# Reading a nanobody interface on an acyl carrier protein

The target is an acyl carrier protein from Streptomyces syringium: MSGVYDAVFGVLTGTLAVPAAEVGPQRDLDALHLDSLARAELALTLKELLGVPCSDHDVPATATVGGLAALLDARLADRTRAPGGEAP

The starting binder is this nanobody: EVQLLESGGGLVQPGGSLRLSCAASGRTFSILDMGWFRQAPGKGREFVATIRWSTGSTYYGDSVKGRFTISRDNSKNTAYLQMNSLRAEDTAVYYCAAEVFIFSGGRVIGLKEYWGQGTQVTVSS

Backbone model:
Amino acid sequence: MSGVYDAVFGVLTGTLAVPAAEVGPQRDLDALHLDSLARAELALTLKELLGVPCSDHDVPATATVGGLAALLDARLADRTRAPGGEAP
Amino acid sequence: EVQLLESGGGLVQPGGSLRLSCAASGRTFSILDMGWFRQAPGKGREFVATIRWSTGSTYYGDSVKGRFTISRDNSKNTAYLQMNSLRAEDTAVYYCAAEVFIFSGGRVIGLKEYWGQGTQVTVSS
């Protein structure tokens, strides 16, 4: 639905090779068979992609894909009220 | 590749109104936010307004609060800036800007910032 959800989906299905058919907003990370190392990699990748705080504490096995996306969307909103501002 | 197509600028008298439009088009992308910045001659670029695409939440620069309204039409990937009660100090080139997620092969390949070419708004008696 959101662009942040699409980004989380993309990292799960690309970097972490989770089958796309298994990913949905209500699926928890345990249901996607992500161990603690994979969840840490997920957090690091999303932190680097989005430029917001994201650590292993944000990606417990019980987190849902939709819940993670909502958390990160809120953190993106908290950066500033404006997108990156430098124009050509 | 995403392009931002701007329209709606021009010359207007003080107290008048203008509506700017900015449409995103291109290959597979998802919009995070869209908005406007402006630059008057000899001045730095100033934040005007932005809208978060997922929620419709809006944010405004202090100099335009209460006079400008940003909105969006999801079906057209388009944002609108309604500018009311225009003043001489609103004279500037207005640049549409967007942050978007870029996808290739089902994979996010970036969160990228795109800018329009700018449109002149002149408020003059």

Residues are numbered sequentially along each chain, without an antibody numbering scheme. All structures and outcomes here are a model's predictions, plausible but untested by experiment.

The nanobody's CDR3 lies against the target's N-terminal helix. Binder Phe101 packs on target Gly3, Val4, Ala7 and Leu50, while binder Phe103, Arg107 and Val108 meet target Asp6, Gly14 and Ala7/Leu49, respectively.

Along the target's C-terminal helix, binder Arg52 and Glu99 form salt bridges with Asp73 and Arg79, and binder Leu32 and Tyr59 rest on Leu76 and Arg81. Framework residues Arg45 and Trp115 touch the target's tail.

Each candidate carries mutations in the binder and is compared with the parent, the best design so far.

## CDR3 and the target's N-terminal helix

Candidate 1: what happens on changing serine 30 to histidine and phenylalanine 101 to isoleucine?

Result: the candidate ranks worse. In the parent, Ser30 of CDR1 only grazes target Gly3 and Asp6, whereas Phe101 covers a largely nonpolar patch. Isoleucine may cover it less well than a flat ring, but the model cannot place this variant reliably, and either mutation could be responsible.

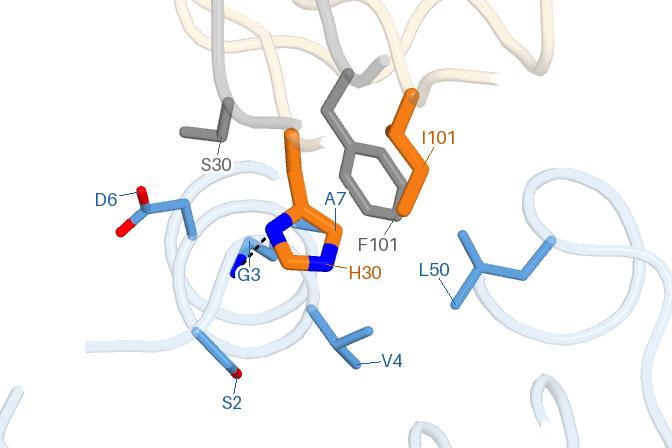
Phenylalanine 101 to isoleucine and serine 30 to histidine near target Gly3, Val4, Ala7 and Leu50, with old side chains gray, new ones orange and target residues blue. These views use one predicted model apiece and draw its polar contacts as dashes; some don't hold up in repeat predictions, and the text doesn't count them.

Candidate 2: what about serine 30 to glutamate, phenylalanine 101 to valine, phenylalanine 103 to leucine and leucine 111 to asparagine?

Result: predicted affinity falls, and the binding position is uncertain. CDR3 gives up both aromatic rings and turns polar at Leu111, which brushed target Leu49. Lost nonpolar surface is a plausible cause, though Glu30 might also be repelled by target Asp6.

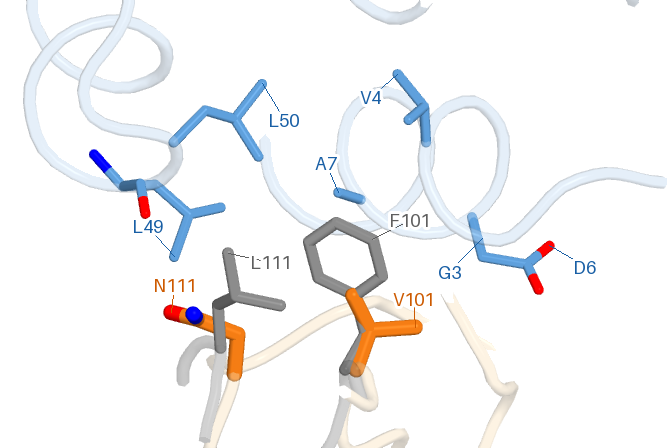
Phenylalanine 101 to valine and leucine 111 to asparagine, overlaid on the parent's pose near target Val4, Ala7, Leu49 and Leu50.

## The face toward the target's C-terminal helix

Candidate 3: how does the design respond to aspartate 33 to arginine, threonine 55 to serine, glutamate 99 to asparagine and glutamate 113 to tryptophan?

Result: the set is predicted to be damaging. Asp33 and Thr55 have no stable contacts in the parent, and Glu113 only skims the target's tail. No dependable pose emerges, but removing Glu99's charge while adding an arginine probably suits target Arg79 poorly.

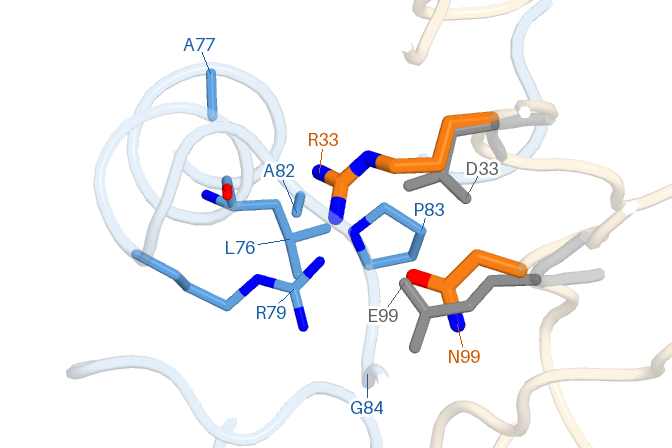
Aspartate 33 to arginine and glutamate 99 to asparagine, overlaid on the parent's pose near target Leu76, Arg79 and Pro83.

Candidate 4: what follows from leucine 32 to phenylalanine, aspartate 33 to leucine, glutamate 99 to asparagine and valine 108 to leucine?

Result: this combination ranks worse, with no trustworthy placement. It again removes the charge that pairs with target Arg79, and enlarges the side chains resting on target Leu76 and Ala7/Leu49. Lost attraction and crowding are both possible.

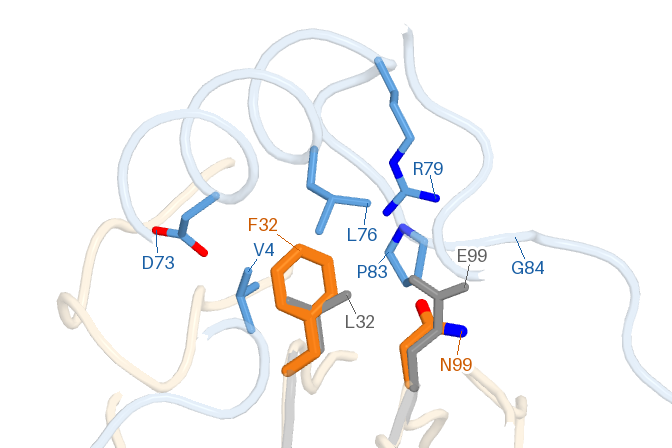
Leucine 32 to phenylalanine and glutamate 99 to asparagine, overlaid on the parent's pose near target Leu76 and Arg79.

Candidate 5: what does aspartate 33 to proline do alone?

Result: predicted affinity drops. The contacts do not explain it, since Asp33 has no steady partner and the variant's pose is unresolved. Proline may distort CDR1, or the negative charge near target Arg79 may be missed.

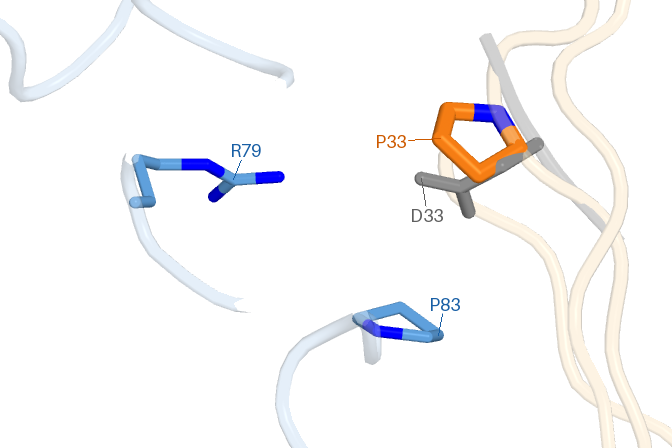
Aspartate 33 to proline, overlaid on the parent's pose near target Arg79 and Pro83.

Candidate 6: what is the effect of threonine 50 to methionine?

Result: the mutation is predicted to be tolerated, ranking about level with the parent. Thr50 in CDR2 makes no lasting target contact, and methionine's placement is too uncertain to show one. The starting design remains the parent.

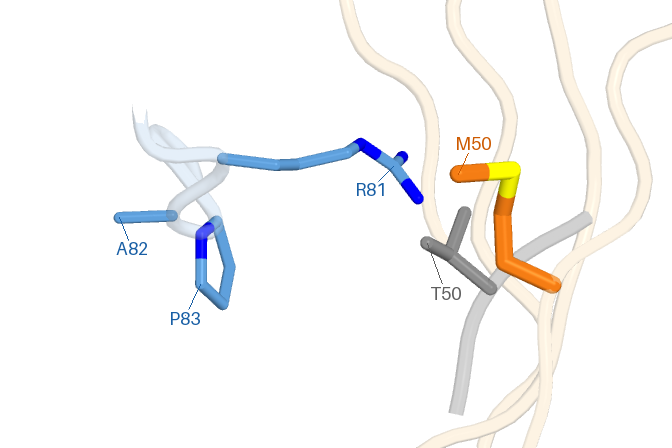
Threonine 50 to methionine near target Arg81, Ala82 and Pro83.

## The CDR3 loop and the charged contacts

Candidate 7: how do glycine 106 to tryptophan and valine 108 to isoleucine fare?

Result: together they rank worse. Gly106 has no regular contact, while Val108 sits on target Ala7 and Leu49. Added bulk may crowd the loop against the helix, although the model offers no firm pose to check this.

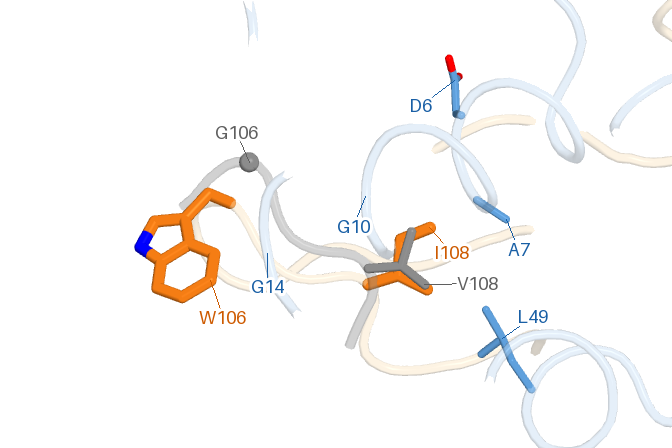
Valine 108 to isoleucine and glycine 106 to tryptophan near target Ala7, Gly10, Gly14 and Leu49.

Candidate 8: what comes of aspartate 33 to asparagine, arginine 52 to tyrosine, glutamate 99 to isoleucine and valine 108 to isoleucine?

Result: predicted affinity declines, and the variant cannot be positioned with confidence. Neutral residues at 52 and 99 cannot form the salt bridges to target Asp73 and Arg79. That is a likely cost, though no mutation is isolated.

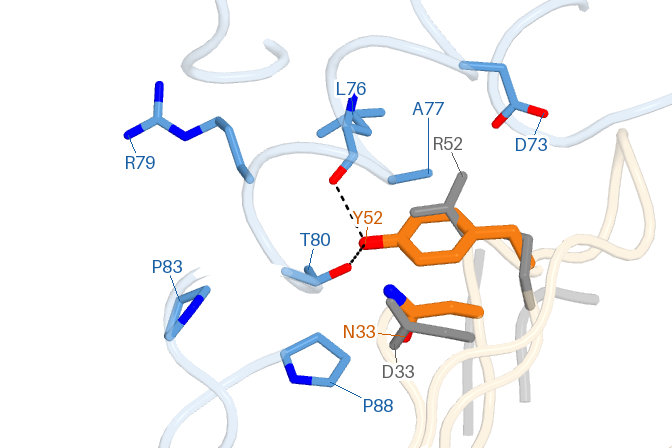
Arginine 52 to tyrosine and aspartate 33 to asparagine near target Asp73, Leu76 and Arg79.

Candidate 9: what happens with phenylalanine 103 to tyrosine?

Result: predicted affinity rises, and this candidate becomes the parent. The ring still packs on target Asp6, and the new hydroxyl adds a hydrogen bond to it, the probable source of the gain. Elsewhere, binder Leu111 gains packing on target Leu76, while binder Phe101, Arg107 and Val108 each give up some.

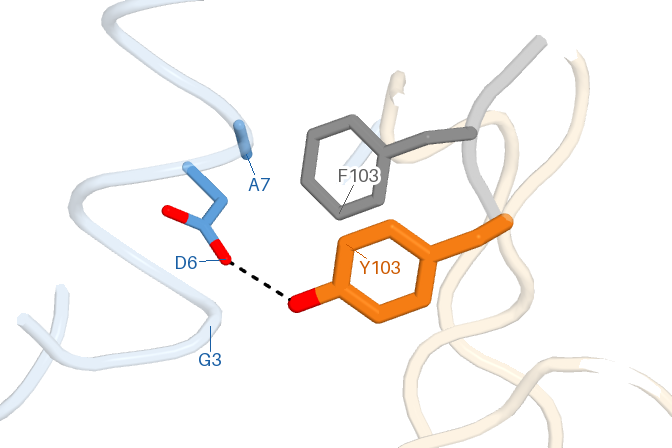
Phenylalanine 103 to tyrosine beside target Gly3, Asp6 and Ala7.

Candidate 10: what does glutamate 113 to tryptophan do alone?

Result: it ranks better and is carried forward. Glu113 scarcely reached target Pro88, whereas Trp113 packs on target Pro83, as binder Trp115 now does too. Aromatic rings pack well against proline, which may outweigh binder Tyr59 leaving target Arg81 and binder Arg52 nearing the like-charged target Arg79. This mutation was also in candidate 3, so a losing set can conceal a useful change.

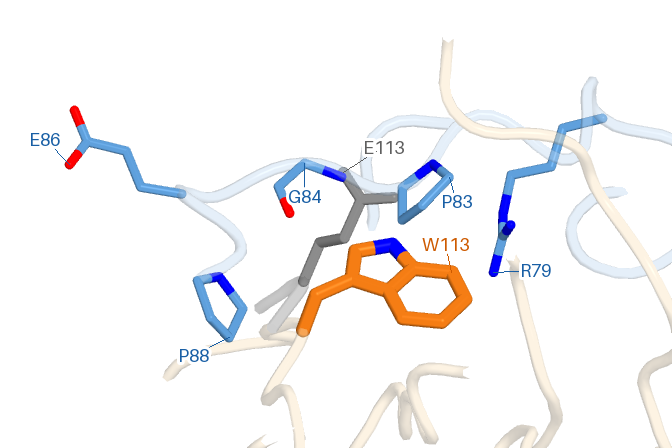
Glutamate 113 to tryptophan near target Arg79, Pro83 and Pro88.

Candidate 11: how does this parent take aspartate 33 to leucine?

Result: predicted affinity falls sharply. In this parent, Asp33 forms a salt bridge with target Arg79, and leucine holds no steady contact in its place, even though the like-charge approach of binder Arg52 to Arg79 disappears. Every replacement of Asp33 tried, alone or in company, has ranked worse, suggesting that a small acidic side chain suits this spot.

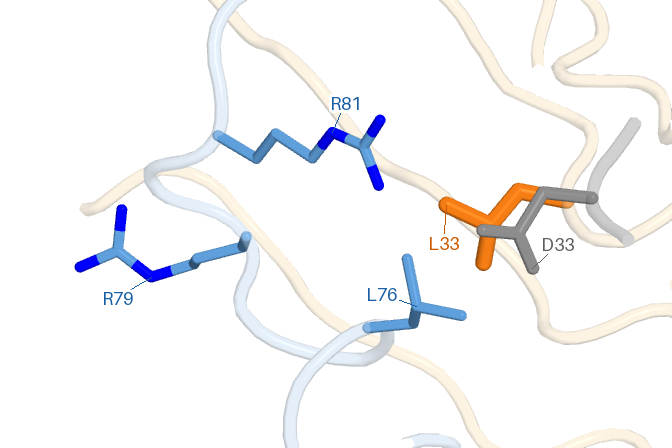
Aspartate 33 to leucine near target Leu76, Arg79 and Arg81.

Candidate 12: what about arginine 52 to proline with tyrosine 59 to phenylalanine?

Result: the pair is predicted to be damaging. Arg52's salt bridge and backbone hydrogen bond to target Asp73 vanish, along with its packing on target Ala77 and binder Asp33's bridge to target Arg79. Both new CDR2 residues merely graze target Arg81. Tyr59 had only a faint contact, so losing the arginine probably matters more.

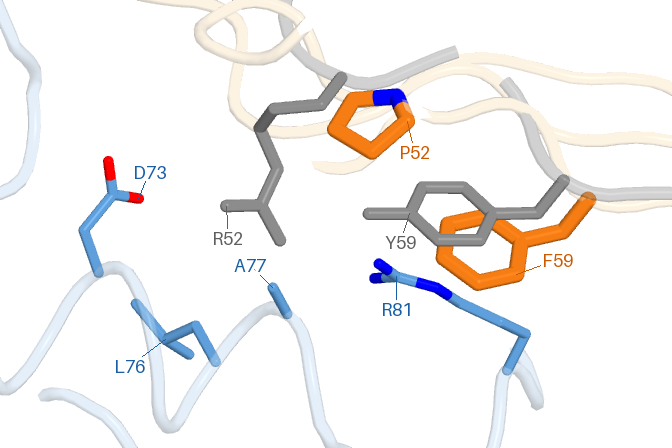
Arginine 52 to proline and tyrosine 59 to phenylalanine near target Asp73, Ala77 and Arg81.

## CDR3 and the surrounding loops

Candidate 13: what follows from arginine 107 to isoleucine and valine 108 to proline?

Result: the pair ranks better and becomes the parent. Arg107's hydrogen bonds to the backbone of target Gly10 and Thr13 give way to Ile107 packing on target Gly14. Where Val108 met target Asp6 and Ala7, Pro108 nestles against Ala7, Gly10, Val11 and Leu49.

Binder Phe101 and Tyr59 regain target Ala7 and Arg81, and binder Ser54 reaches target Ser2, but Tyr103 loses its hold on target Asp6. Glycines leave the helix surface open, so close nonpolar packing plausibly pays here, though the credit belongs to the pair.

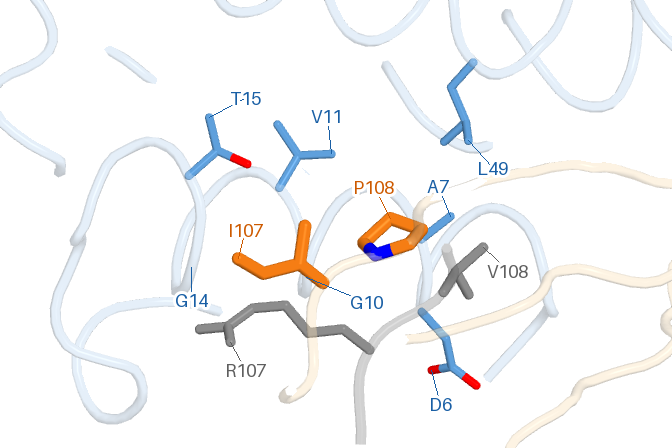
Valine 108 to proline and arginine 107 to isoleucine against target Ala7, Gly10, Val11, Gly14 and Leu49.

Candidate 14: what is the effect of serine 30 to glycine, serine 57 to threonine, glycine 106 to proline and glycine 110 to aspartate?

Result: the set is predicted to be advantageous, and all four pass into the parent. Their own contacts, faint or absent before and after, do not explain why. The pose shifts: binder Phe47 and Tyr59 gain packing on target Arg81 and Ala77, while binder Phe37 leaves target Pro83 and binder Arg52 leaves Ala77. Asp33's salt bridge also goes, so that bond is not indispensable. Replacing two glycines may stiffen CDR3.

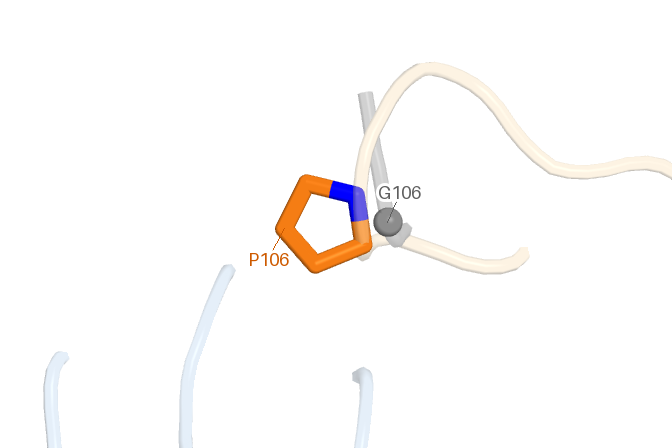
Glycine 106 to proline, with no target residue close enough to be drawn.

Candidate 15: how do phenylalanine 29 to asparagine, glutamate 99 to phenylalanine, tyrosine 103 to glycine and proline 108 to phenylalanine fare?

Result: this candidate ranks far worse and has no reliable pose. Phe29 and Tyr103 have little or no target contact in the parent, though they may support their loops. Likelier costs are losing the charge facing target Arg79 and putting a large ring where Pro108 fits closely.

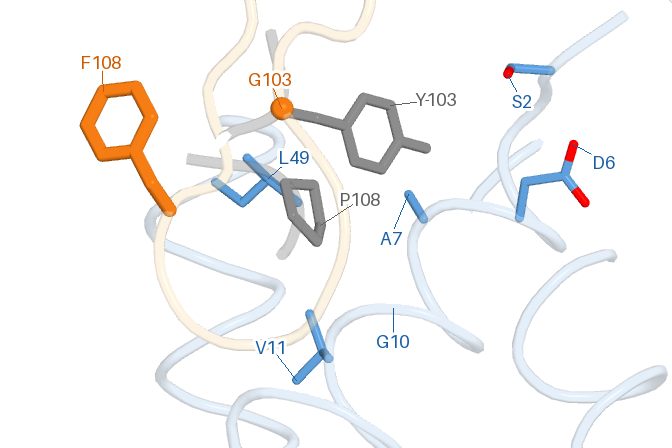
Proline 108 to phenylalanine and tyrosine 103 to glycine, overlaid on the parent's pose near target Asp6, Ala7, Val11 and Leu49.

Candidate 16: what does glutamate 99 to aspartate do?

Result: predicted affinity is about unchanged, and the parent stays. The shorter acid keeps the salt bridge with target Arg79 and also packs on it. Binder Asp33 and Arg52 reach target Thr80 and binder Phe37 returns to target Pro83, while binder Tyr59 leaves target Ala77. Charge seems to matter more than length here.

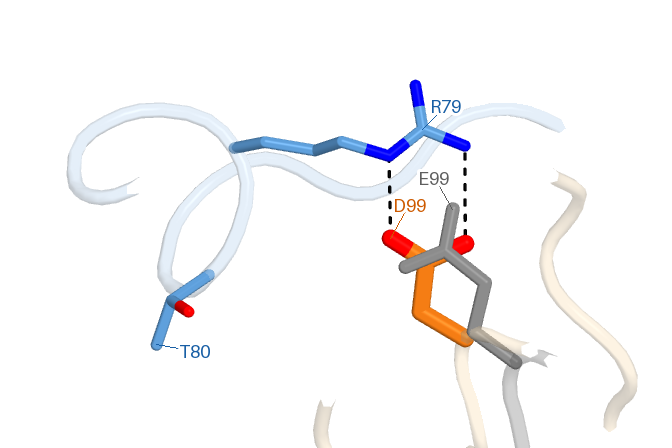
Glutamate 99 to aspartate near target Arg79 and Thr80.

## What this target wants from a binder

The best design overall is candidate 14: EVQLLESGGGLVQPGGSLRLSCAASGRTFGILDMGWFRQAPGKGREFVATIRWSTGTTYYGDSVKGRFTISRDNSKNTAYLQMNSLRAEDTAVYYCAAEVFIYSGPIPIDLKWYWGQGTQVTVSS

It ranks far better than the start and has a confidently predicted interface. It carries Gly30, Thr57, Tyr103, Pro106, Ile107, Pro108, Asp110 and Trp113.

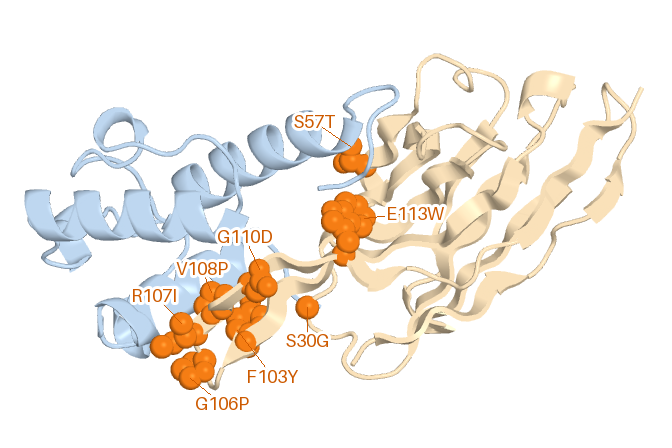
The final complex, with the target pale blue, the binder pale orange and side chains that differ from the start as orange spheres.

The predictions favor close nonpolar packing on the target's N-terminal helix and neighbouring Leu49 and Leu50. Binder Phe101 supplies a broad ring, Pro108 a compact one, and Ile107 and Leu111 aliphatic surface. Tyr103 and Trp113 each improve the ranking alone, although neither is a main contact in the final pose.

Along the target's C-terminal helix, they favor complementary charges: arginine at binder position 52 for Asp73, either acid at 99 for Arg79, and aspartate retained at 33. Binder Leu32 covers target Leu76, and the aromatic Phe47 and Tyr59 rest on target Arg81.

The predictions argue against replacing Asp33. On weaker evidence from combined mutations, they also disfavor neutral residues at 52 or 99, smaller aliphatic residues at 101 and bulkier side chains at 108.